Biochemist: The target is a protein tyrosine phosphatase from Pseudohongiella, possibly a single domain of it. Its sequence is MSPYKNILVVCQGNICRSPVAEAMLRRAMPDKQIQSAGLQAMVGHGADPTAAEIASAAGLDLSAHKARQISNELVQWADLILMMSQNQRRMLAGQMPEALGKSLLLGHWVRAQGTRANNGQDIPDPYKKSRDVFEHVHKMMDEAVQLWASKI

The starting design is a 65-residue minibinder: EEEIRIEYFESDEGGLIITKSDFVSAVREFARKNGLKLNLTDEEILEMAPPLYYIMLKRRKEEQQ

Modelled complex:
């Protein structure tokens, strides 16, 4: 049995990226508990309509999602916290020091073409961008989730 | 022997310093003793060291309660 049962995935607003990643993680690892939150969440809002449409086409239903603000309680609940970018990881650790040792990138295992280091990849923010950007981000998150599922 | 630094927020000294081989051995012994399955290579254990160290410490605290 894996030691990681409680996974928290975090983005800025909890509407474009982390609700999609939450659904992907939950589907890939049904024996785990998955939650999501935002660093500056659009509290109470549903998933972004474009993100939700692309997710629905991939078989993921985000219709019940309601954005929520990250809290100390969520950080304490988590065994592992998955952040979208190194900047957001640093911001969370600065606000909630308990996150320092349990946070990595969602894209930790993803490698960009031509990269020479085993650094992970930031997942770009598609908010208010074109559908093509949302589709690119969806693909990146799906790859990232599959890699995490293969390792934990 | 090559060493790594593992950040841990409760450490006044900025984390744990340990050789790579000693850390991998500790993680595998932790997994064995607790009946845990880790699907990670030695290099992947090192790339994931802070969350692995965190969960080892968390499990130890839970056993002491």
């Amino acid at each position: 049995m894996s030691p990681y049962k409680n996974i928290l995935v975090v983005c800025q607003g909890n509407i474009c990226r982390s609700p999609v990643a939450e659904a992907m993680l939950r589907r890939a690892m049904p024996d785990k508990q998955i939650q999501s939150a935002g660093l500056q969440a659009m509290v109470g809002h549903g998933a972004d309509p474009t993100a939700a449409e692309i997710a629905s086409a991939a078989g993921l239903d985000l219709s019940a999602h309601k954005a929520r603000q990250i809290s100390n309680e969520l950080v304490q609940w988590a065994d592992l916290i998955l952040m979208m970018s190194q900047n957001q990881r640093r911001m969370l650790a600065g606000q909630m020091p308990e996150a320092l040792g349990k946070s990595l990138l969602l894209g930790h295992w993803v490698r960009a073409q031509g990269t020479r280091a085993n650094n992970g990849q930031d997942i770009p923010d598609p908010y208010k961008k074109s559908r093509d950007v949302f589709e690119h981000v969806h693909k990146m998150m799906d790859e990232a989730v599959q890699l995490w599922a293969s390792k934990i | 022997e090559e060493e790594i630094r593992i950040e841990y927020f409760e450490s006044d000294e900025g984390g744990l310093i340990i050789t790579k081989s000693d850390f991998v051995s500790a993680v595998r012994e932790f997994a064995r003793k607790n009946g845990l399955k880790l699907n990670l290579t030695d290099e992947e254990i090192l790339e994931m060291a802070p969350p692995l160290y965190y969960i080892m410490l968390k499990r130890r605290k839970e056993e002491q309660q």

Which site is involved?

Structural biologist: A surface made of the target's N-terminal residues M1 to K5, the region around D79, the stretch from P97 to R111, and the C-terminal residues W148 to I152. Every structure and outcome here comes from a model's prediction, with nothing measured at the bench. Each step is compared with the reference, the best design so far.

Biochemist: What does the substitution L52I do? In the binder's second helix, L52 rests against target Y4 and forms a backbone hydrogen bond with it.

Structural biologist: Predicted affinity is essentially unchanged, so the reference stays. Isoleucine keeps the hydrogen bond but loses the packing, which suggests that this packing contributes little.

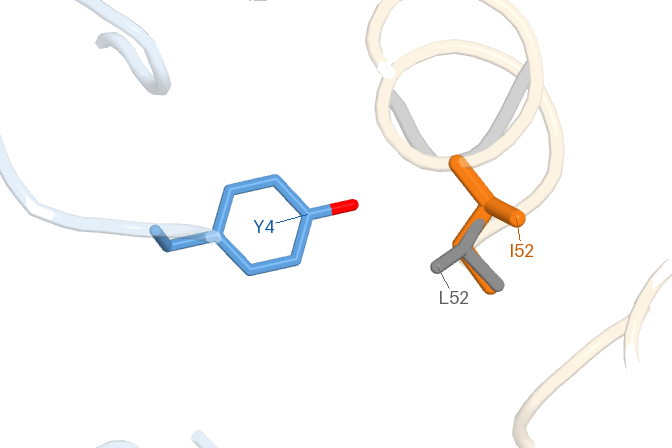
L52I beside target Y4, with the old side chain gray, the new one orange and the target blue. Throughout, dashed lines are the polar contacts of just the one model drawn; some don't hold up in repeat predictions, and the text doesn't count them.

Biochemist: And P51E/I55E, in the same helix? P51 nestles among target Y4, L80, K102 and L104, while I55 meets target P3, Y4 and D79.

Structural biologist: The pair is predicted to destabilize the complex severely. The binder has no reliable placement. Carboxylates probably suit this largely nonpolar patch poorly, especially near D79, but neither substitution can be blamed individually.

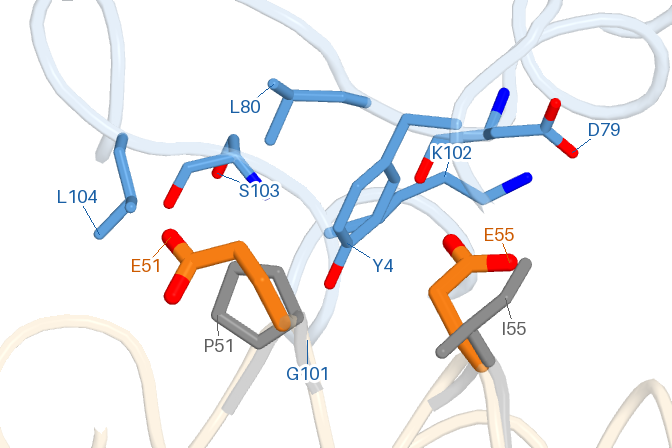
P51E/I55E laid onto the reference pose, with target residues including Y4, D79, L80 and L104.

Biochemist: What about I55L, at that same contact with target P3, Y4 and D79?

Structural biologist: It underperforms in silico. Leucine reaches P3 and Y4 but not D79, and binder P51 loses its backbone hydrogen bond to Y4. Shape apparently matters here as well as hydrophobicity.

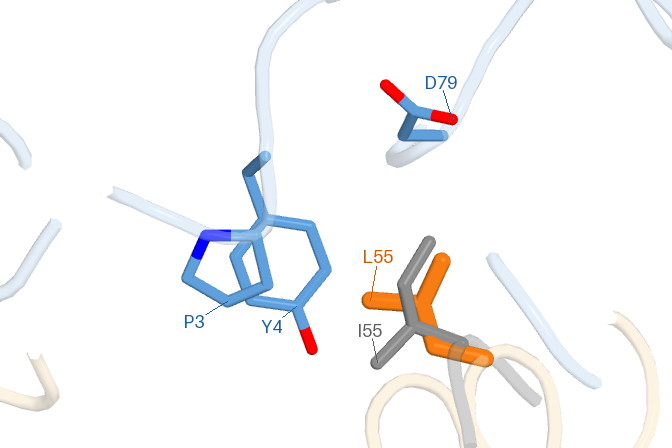
I55L with target P3, Y4 and D79.

Biochemist: G35M changes a loop glycine that only grazes target M1. How does it fare?

Structural biologist: It is predicted to be tolerated, without gain, and is not kept. Methionine makes no more contact than glycine does.

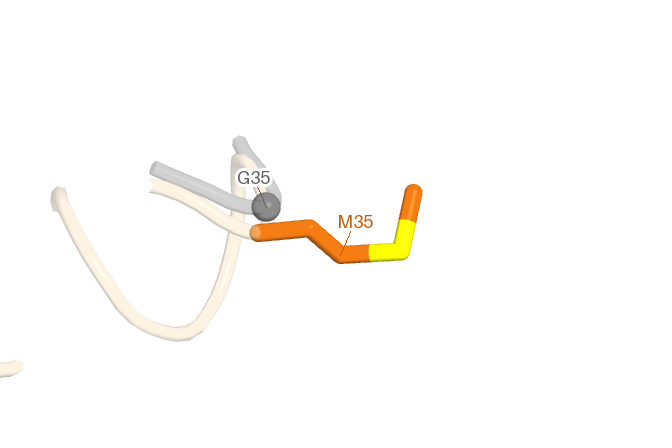
G35M, with no target residue close enough to be drawn.

Biochemist: A31 sits in the binder's first helix and has no consistent target contact. What happens with A31N?

Structural biologist: Predicted affinity increases greatly, and this becomes the reference. Asparagine only brushes target P3. Elsewhere, binder L38 gains packing against target Y4 and I152, and binder N39 gains a backbone hydrogen bond with target K151, though binder M48 loses I152. The benefit may be indirect, through a better-seated loop.

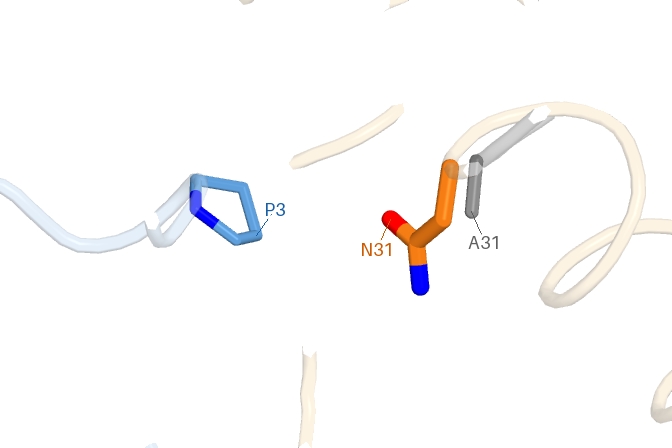
A31N near target P3.

Biochemist: How about F9M? The binder's F9 lies in a loop, against target P97 and E98.

Structural biologist: It is predicted to be highly damaging. Methionine retains only E98. A flat, rigid ring may cover this surface better than a flexible chain.

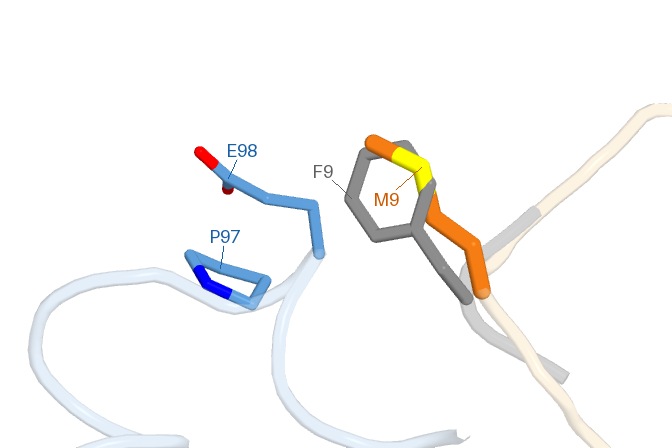
F9M with target P97 and E98.

Biochemist: K58, in the second helix, forms a salt bridge with target D79 but lies near the similarly charged target K102. What does K58Y do?

Structural biologist: It underperforms badly in silico. Tyrosine finds no lasting contact, binder Y54 slips off D79, and binder E47 loses target N118. The salt bridge seems worth more than relief from the nearby positive charge.

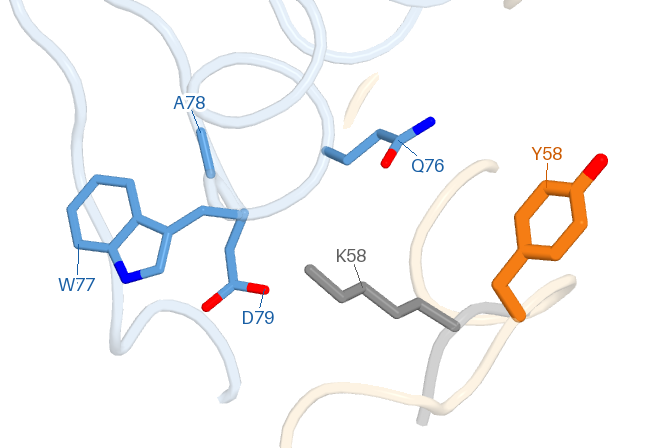
K58Y with target Q76, W77, A78 and D79.

Biochemist: And G35E/E44R? G35 skims target M1, while E44, in the second helix, leans on target W109 and pairs with target K151.

Structural biologist: Predicted affinity decreases sharply, and the model cannot settle on a binding arrangement. Arginine would replace attraction to K151 with repulsion, a plausible cause, though G35E may contribute too.

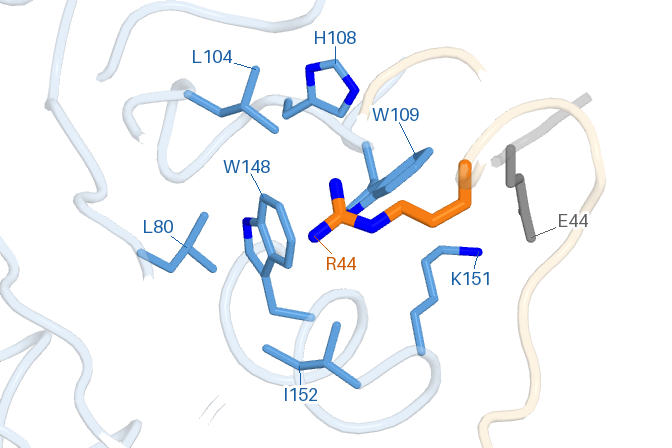
E44R laid onto the reference pose, with target residues including W109, W148 and K151.

Biochemist: What follows from M48G? This methionine in the second helix contacts target Y4, W109 and W148.

Structural biologist: The substitution is predicted to destabilize the complex greatly. Glycine scarcely reaches target Y4, L104 and H108, and binder E47 and P51 both lose hydrogen bonds to the target. It likely leaves a cavity among the aromatic rings and may also loosen the helix.

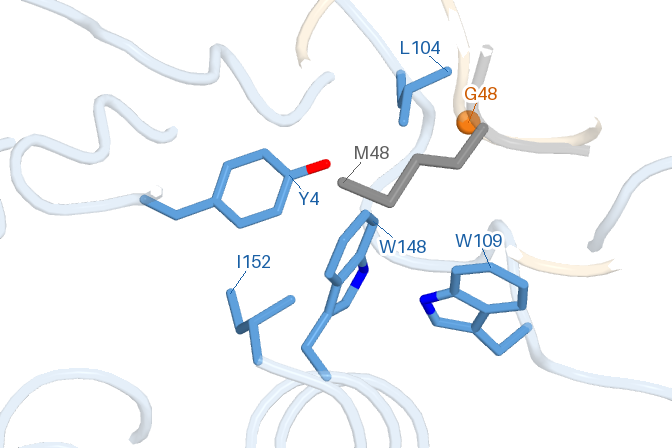
M48G with target Y4, L104, W109, W148 and I152.

Biochemist: The binder's loop residue L36 lies against target M1 and P3. What about L36F?

Structural biologist: It outperforms the reference in silico and replaces it. Phenylalanine keeps those contacts and adds target S2, so the broader ring probably covers the N-terminus more fully. Binder K58 also no longer sits close to target K102.

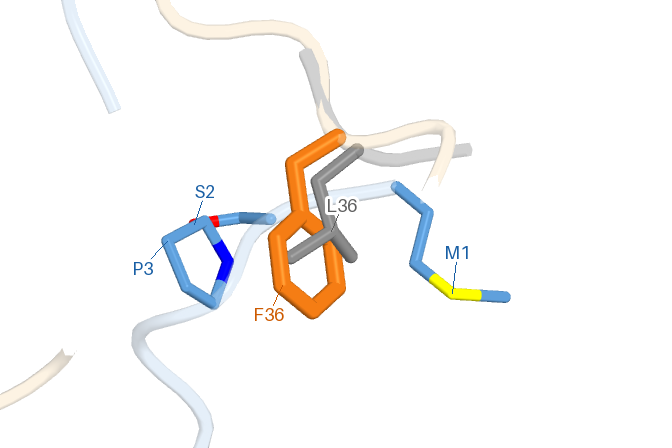
L36F with target M1, S2 and P3.

Biochemist: Y8L/R28K changes a loop residue and one in the first helix, neither in regular contact with the target. What is the result?

Structural biologist: The pair is predicted to be advantageous and joins A31N and L36F in the reference. L8 packs against target G101 and makes a backbone-to-backbone hydrogen bond with it, while binder F9 gives up target P97. K28 stays out of the interface. The G101 contact is a plausible explanation, but the substitutions are not tested separately.

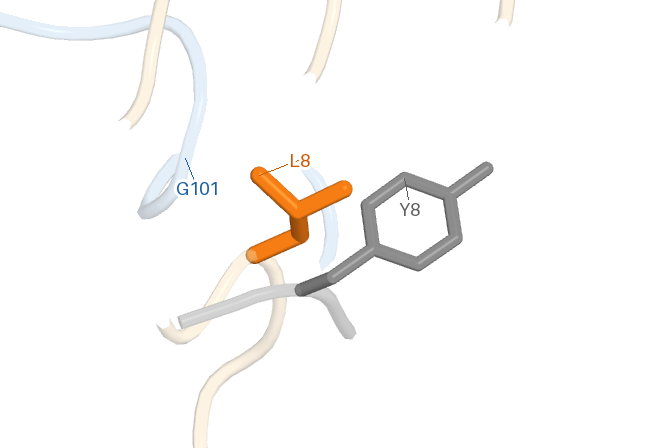
Y8L beside target G101.

Biochemist: How does E44A/E47I fare? Both glutamates in the second helix touch target W109. E44 forms a salt bridge with target K151, and E47 has one with target R111, plus a backbone hydrogen bond to target H108.

Structural biologist: It is predicted to be very damaging. Both new residues still touch W109, and I47 packs against H108, but the salt bridges and that hydrogen bond disappear. Nonpolar contact apparently cannot replace charge pairing here, though each glutamate's share is unresolved.

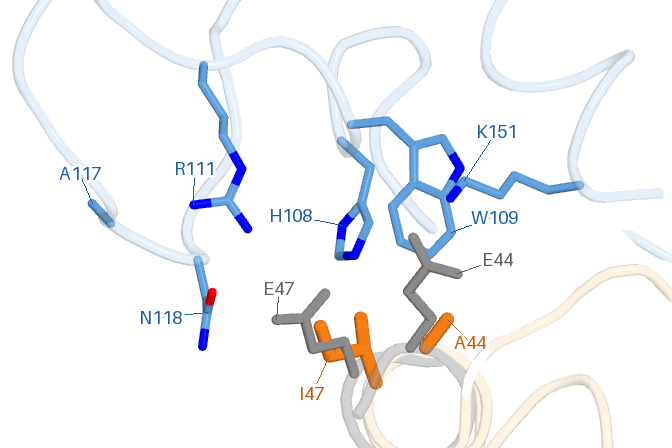
E44A/E47I with target residues including H108, W109, R111 and K151.

Biochemist: What about I55H, where isoleucine spans target P3, Y4 and D79?

Structural biologist: Predicted affinity decreases steeply. Histidine holds only P3, and binder F36, L40 and Y54 also shed contacts. Together with the leucine result, this suggests a space fitted to isoleucine's branched shape, which a flat, polar ring matches even less well.

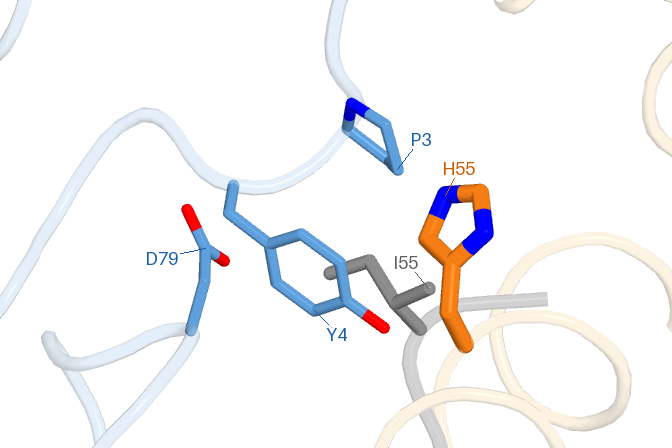
I55H with target P3, Y4 and D79.

Biochemist: In the current reference, binder N31 has no persistent target contact. What does N31L do?

Structural biologist: It performs about equally in silico, so asparagine stays. L31 and binder F30 both now pack against target P3, without evident benefit. Since leucine serves as well, the earlier gain over alanine may reflect side-chain size more than the amide group.

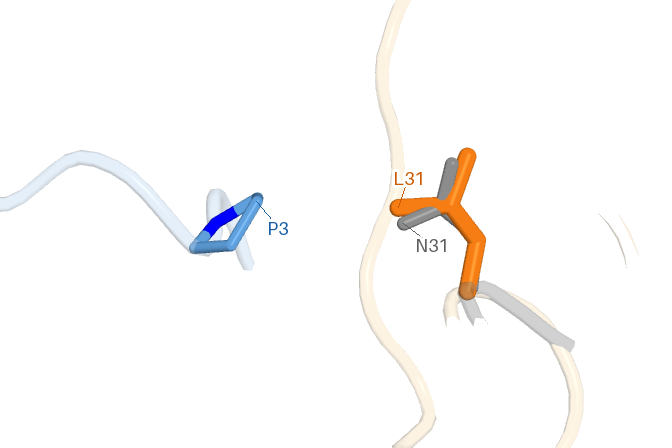
N31L near target P3.

Biochemist: And R59H? In the second helix, R59 forms a salt bridge with target D79, hydrogen-bonds to the backbone of target P3, and lies against the positively charged target K5.

Structural biologist: It is predicted to be tolerated, leaving the reference unchanged. Histidine keeps none of those contacts. Perhaps relief from K5 offsets the loss, or binder K58 is a sufficient partner for D79.

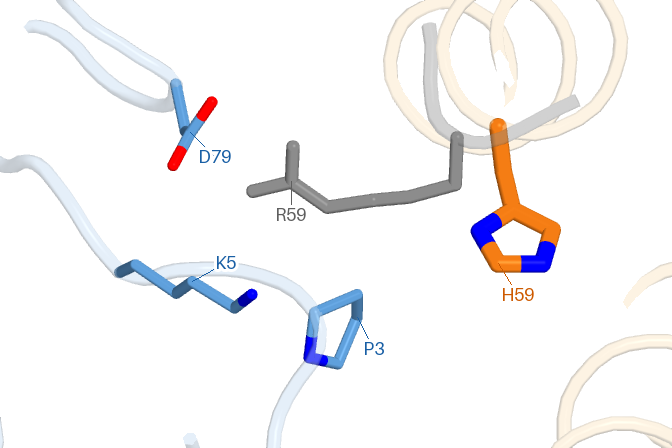
R59H with target P3, K5 and D79.

Biochemist: Binder F9 now rests on target E98. How does F9Y compare?

Structural biologist: Predicted affinity holds about level, and phenylalanine is retained. Tyrosine contacts target P97 instead. Set beside the methionine result, this suggests that an aromatic ring matters more than exactly which residue it touches.

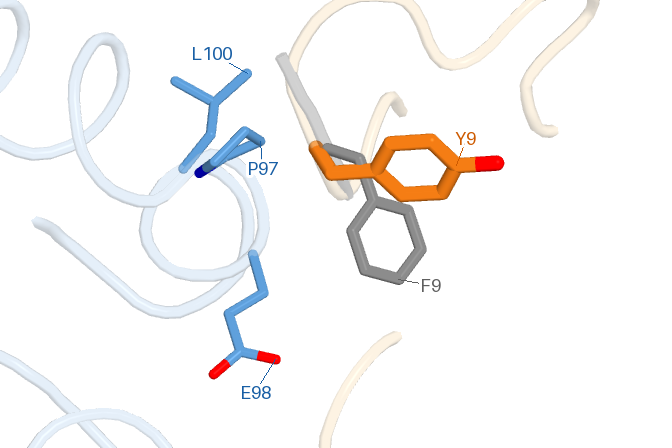
F9Y with target P97, E98 and L100.

Biochemist: What about N39H? This loop asparagine hydrogen-bonds to the backbone of target S150, and has both packing and a backbone-to-backbone hydrogen bond with target K151.

Structural biologist: It is predicted to be neutral and is not carried forward. Histidine keeps the K151 interactions but loses the S150 bond, which therefore looks dispensable.

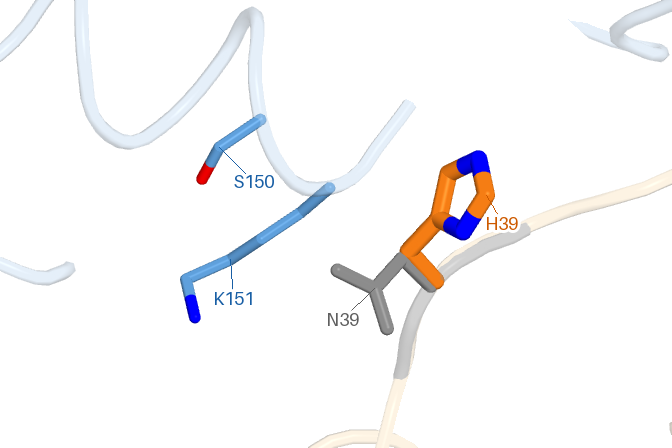
N39H with target S150 and K151.

Biochemist: And F9Y/F30L? F9 lies on target E98, and F30, in the first helix, makes only glancing contact with target P3.

Structural biologist: This step underperforms in silico. Y9 touches target P97 and E98, L30 loses its contact, and binder R59 loses its salt bridge with target D79. Because F9Y alone is neutral, suspicion falls on F30L or the combination. F30 may support the binder's fold, but the contacts do not establish that.

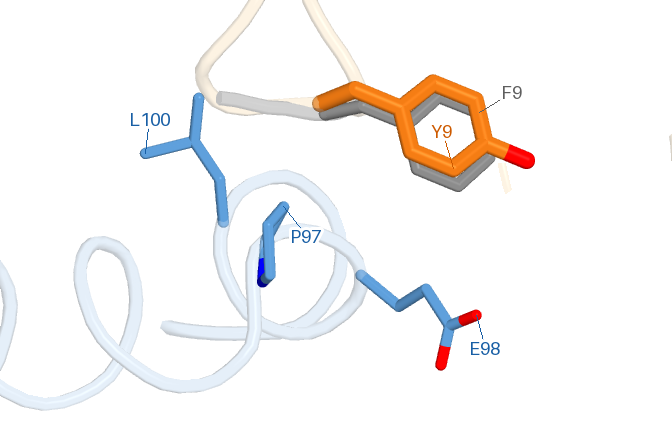
F9Y with target P97, E98 and L100.

Biochemist: Which design is best overall?

Structural biologist: The one carrying Y8L/R28K/A31N/L36F. It far outperforms the starting design in silico, with a confidently predicted interface. Its sequence is EEEIRIELFESDEGGLIITKSDFVSAVKEFNRKNGFKLNLTDEEILEMAPPLYYIMLKRRKEEQQ

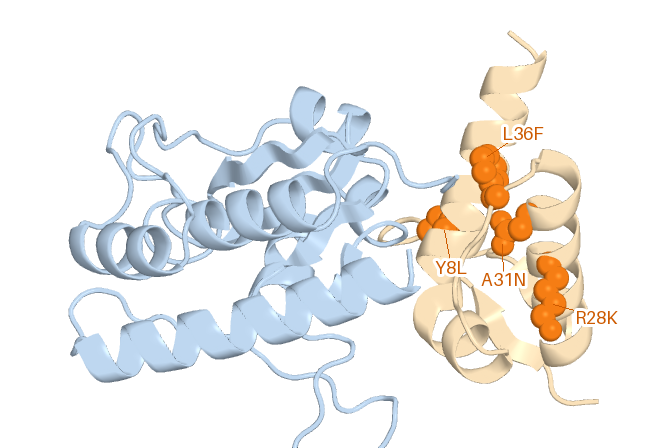
The whole final complex, with the target pale blue, the binder pale orange and side chains that differ from the start as orange spheres.

Biochemist: What does this target want from a binder?

Structural biologist: The predictions favor a closely fitted nonpolar center with complementary charges around it. In the binder's second helix, that means a substantial hydrophobic side chain such as M48 among target Y4, W109 and W148, and isoleucine at 55 against target P3, Y4 and D79. P51 sits in that center too, though it is never changed alone. Around it, they favor K58 facing target D79, and glutamates at 44 and 47 facing target K151 and R111.

In the binder's loops, they favor an aromatic ring at 9 near target P97 and E98, phenylalanine at 36 over the target's N-terminus, and L8 against target G101, supported only together with K28. In the first helix, asparagine or leucine at 31 is preferred to alanine. Binder positions 35, 39, 52 and 59 each accept the single substitution tried.

The predictions argue against emptying position 48, reshaping 55, trading the ring at 9 for a flexible chain, putting acidic residues into the nonpolar center, or giving up the charge pairs at 44, 47 and 58.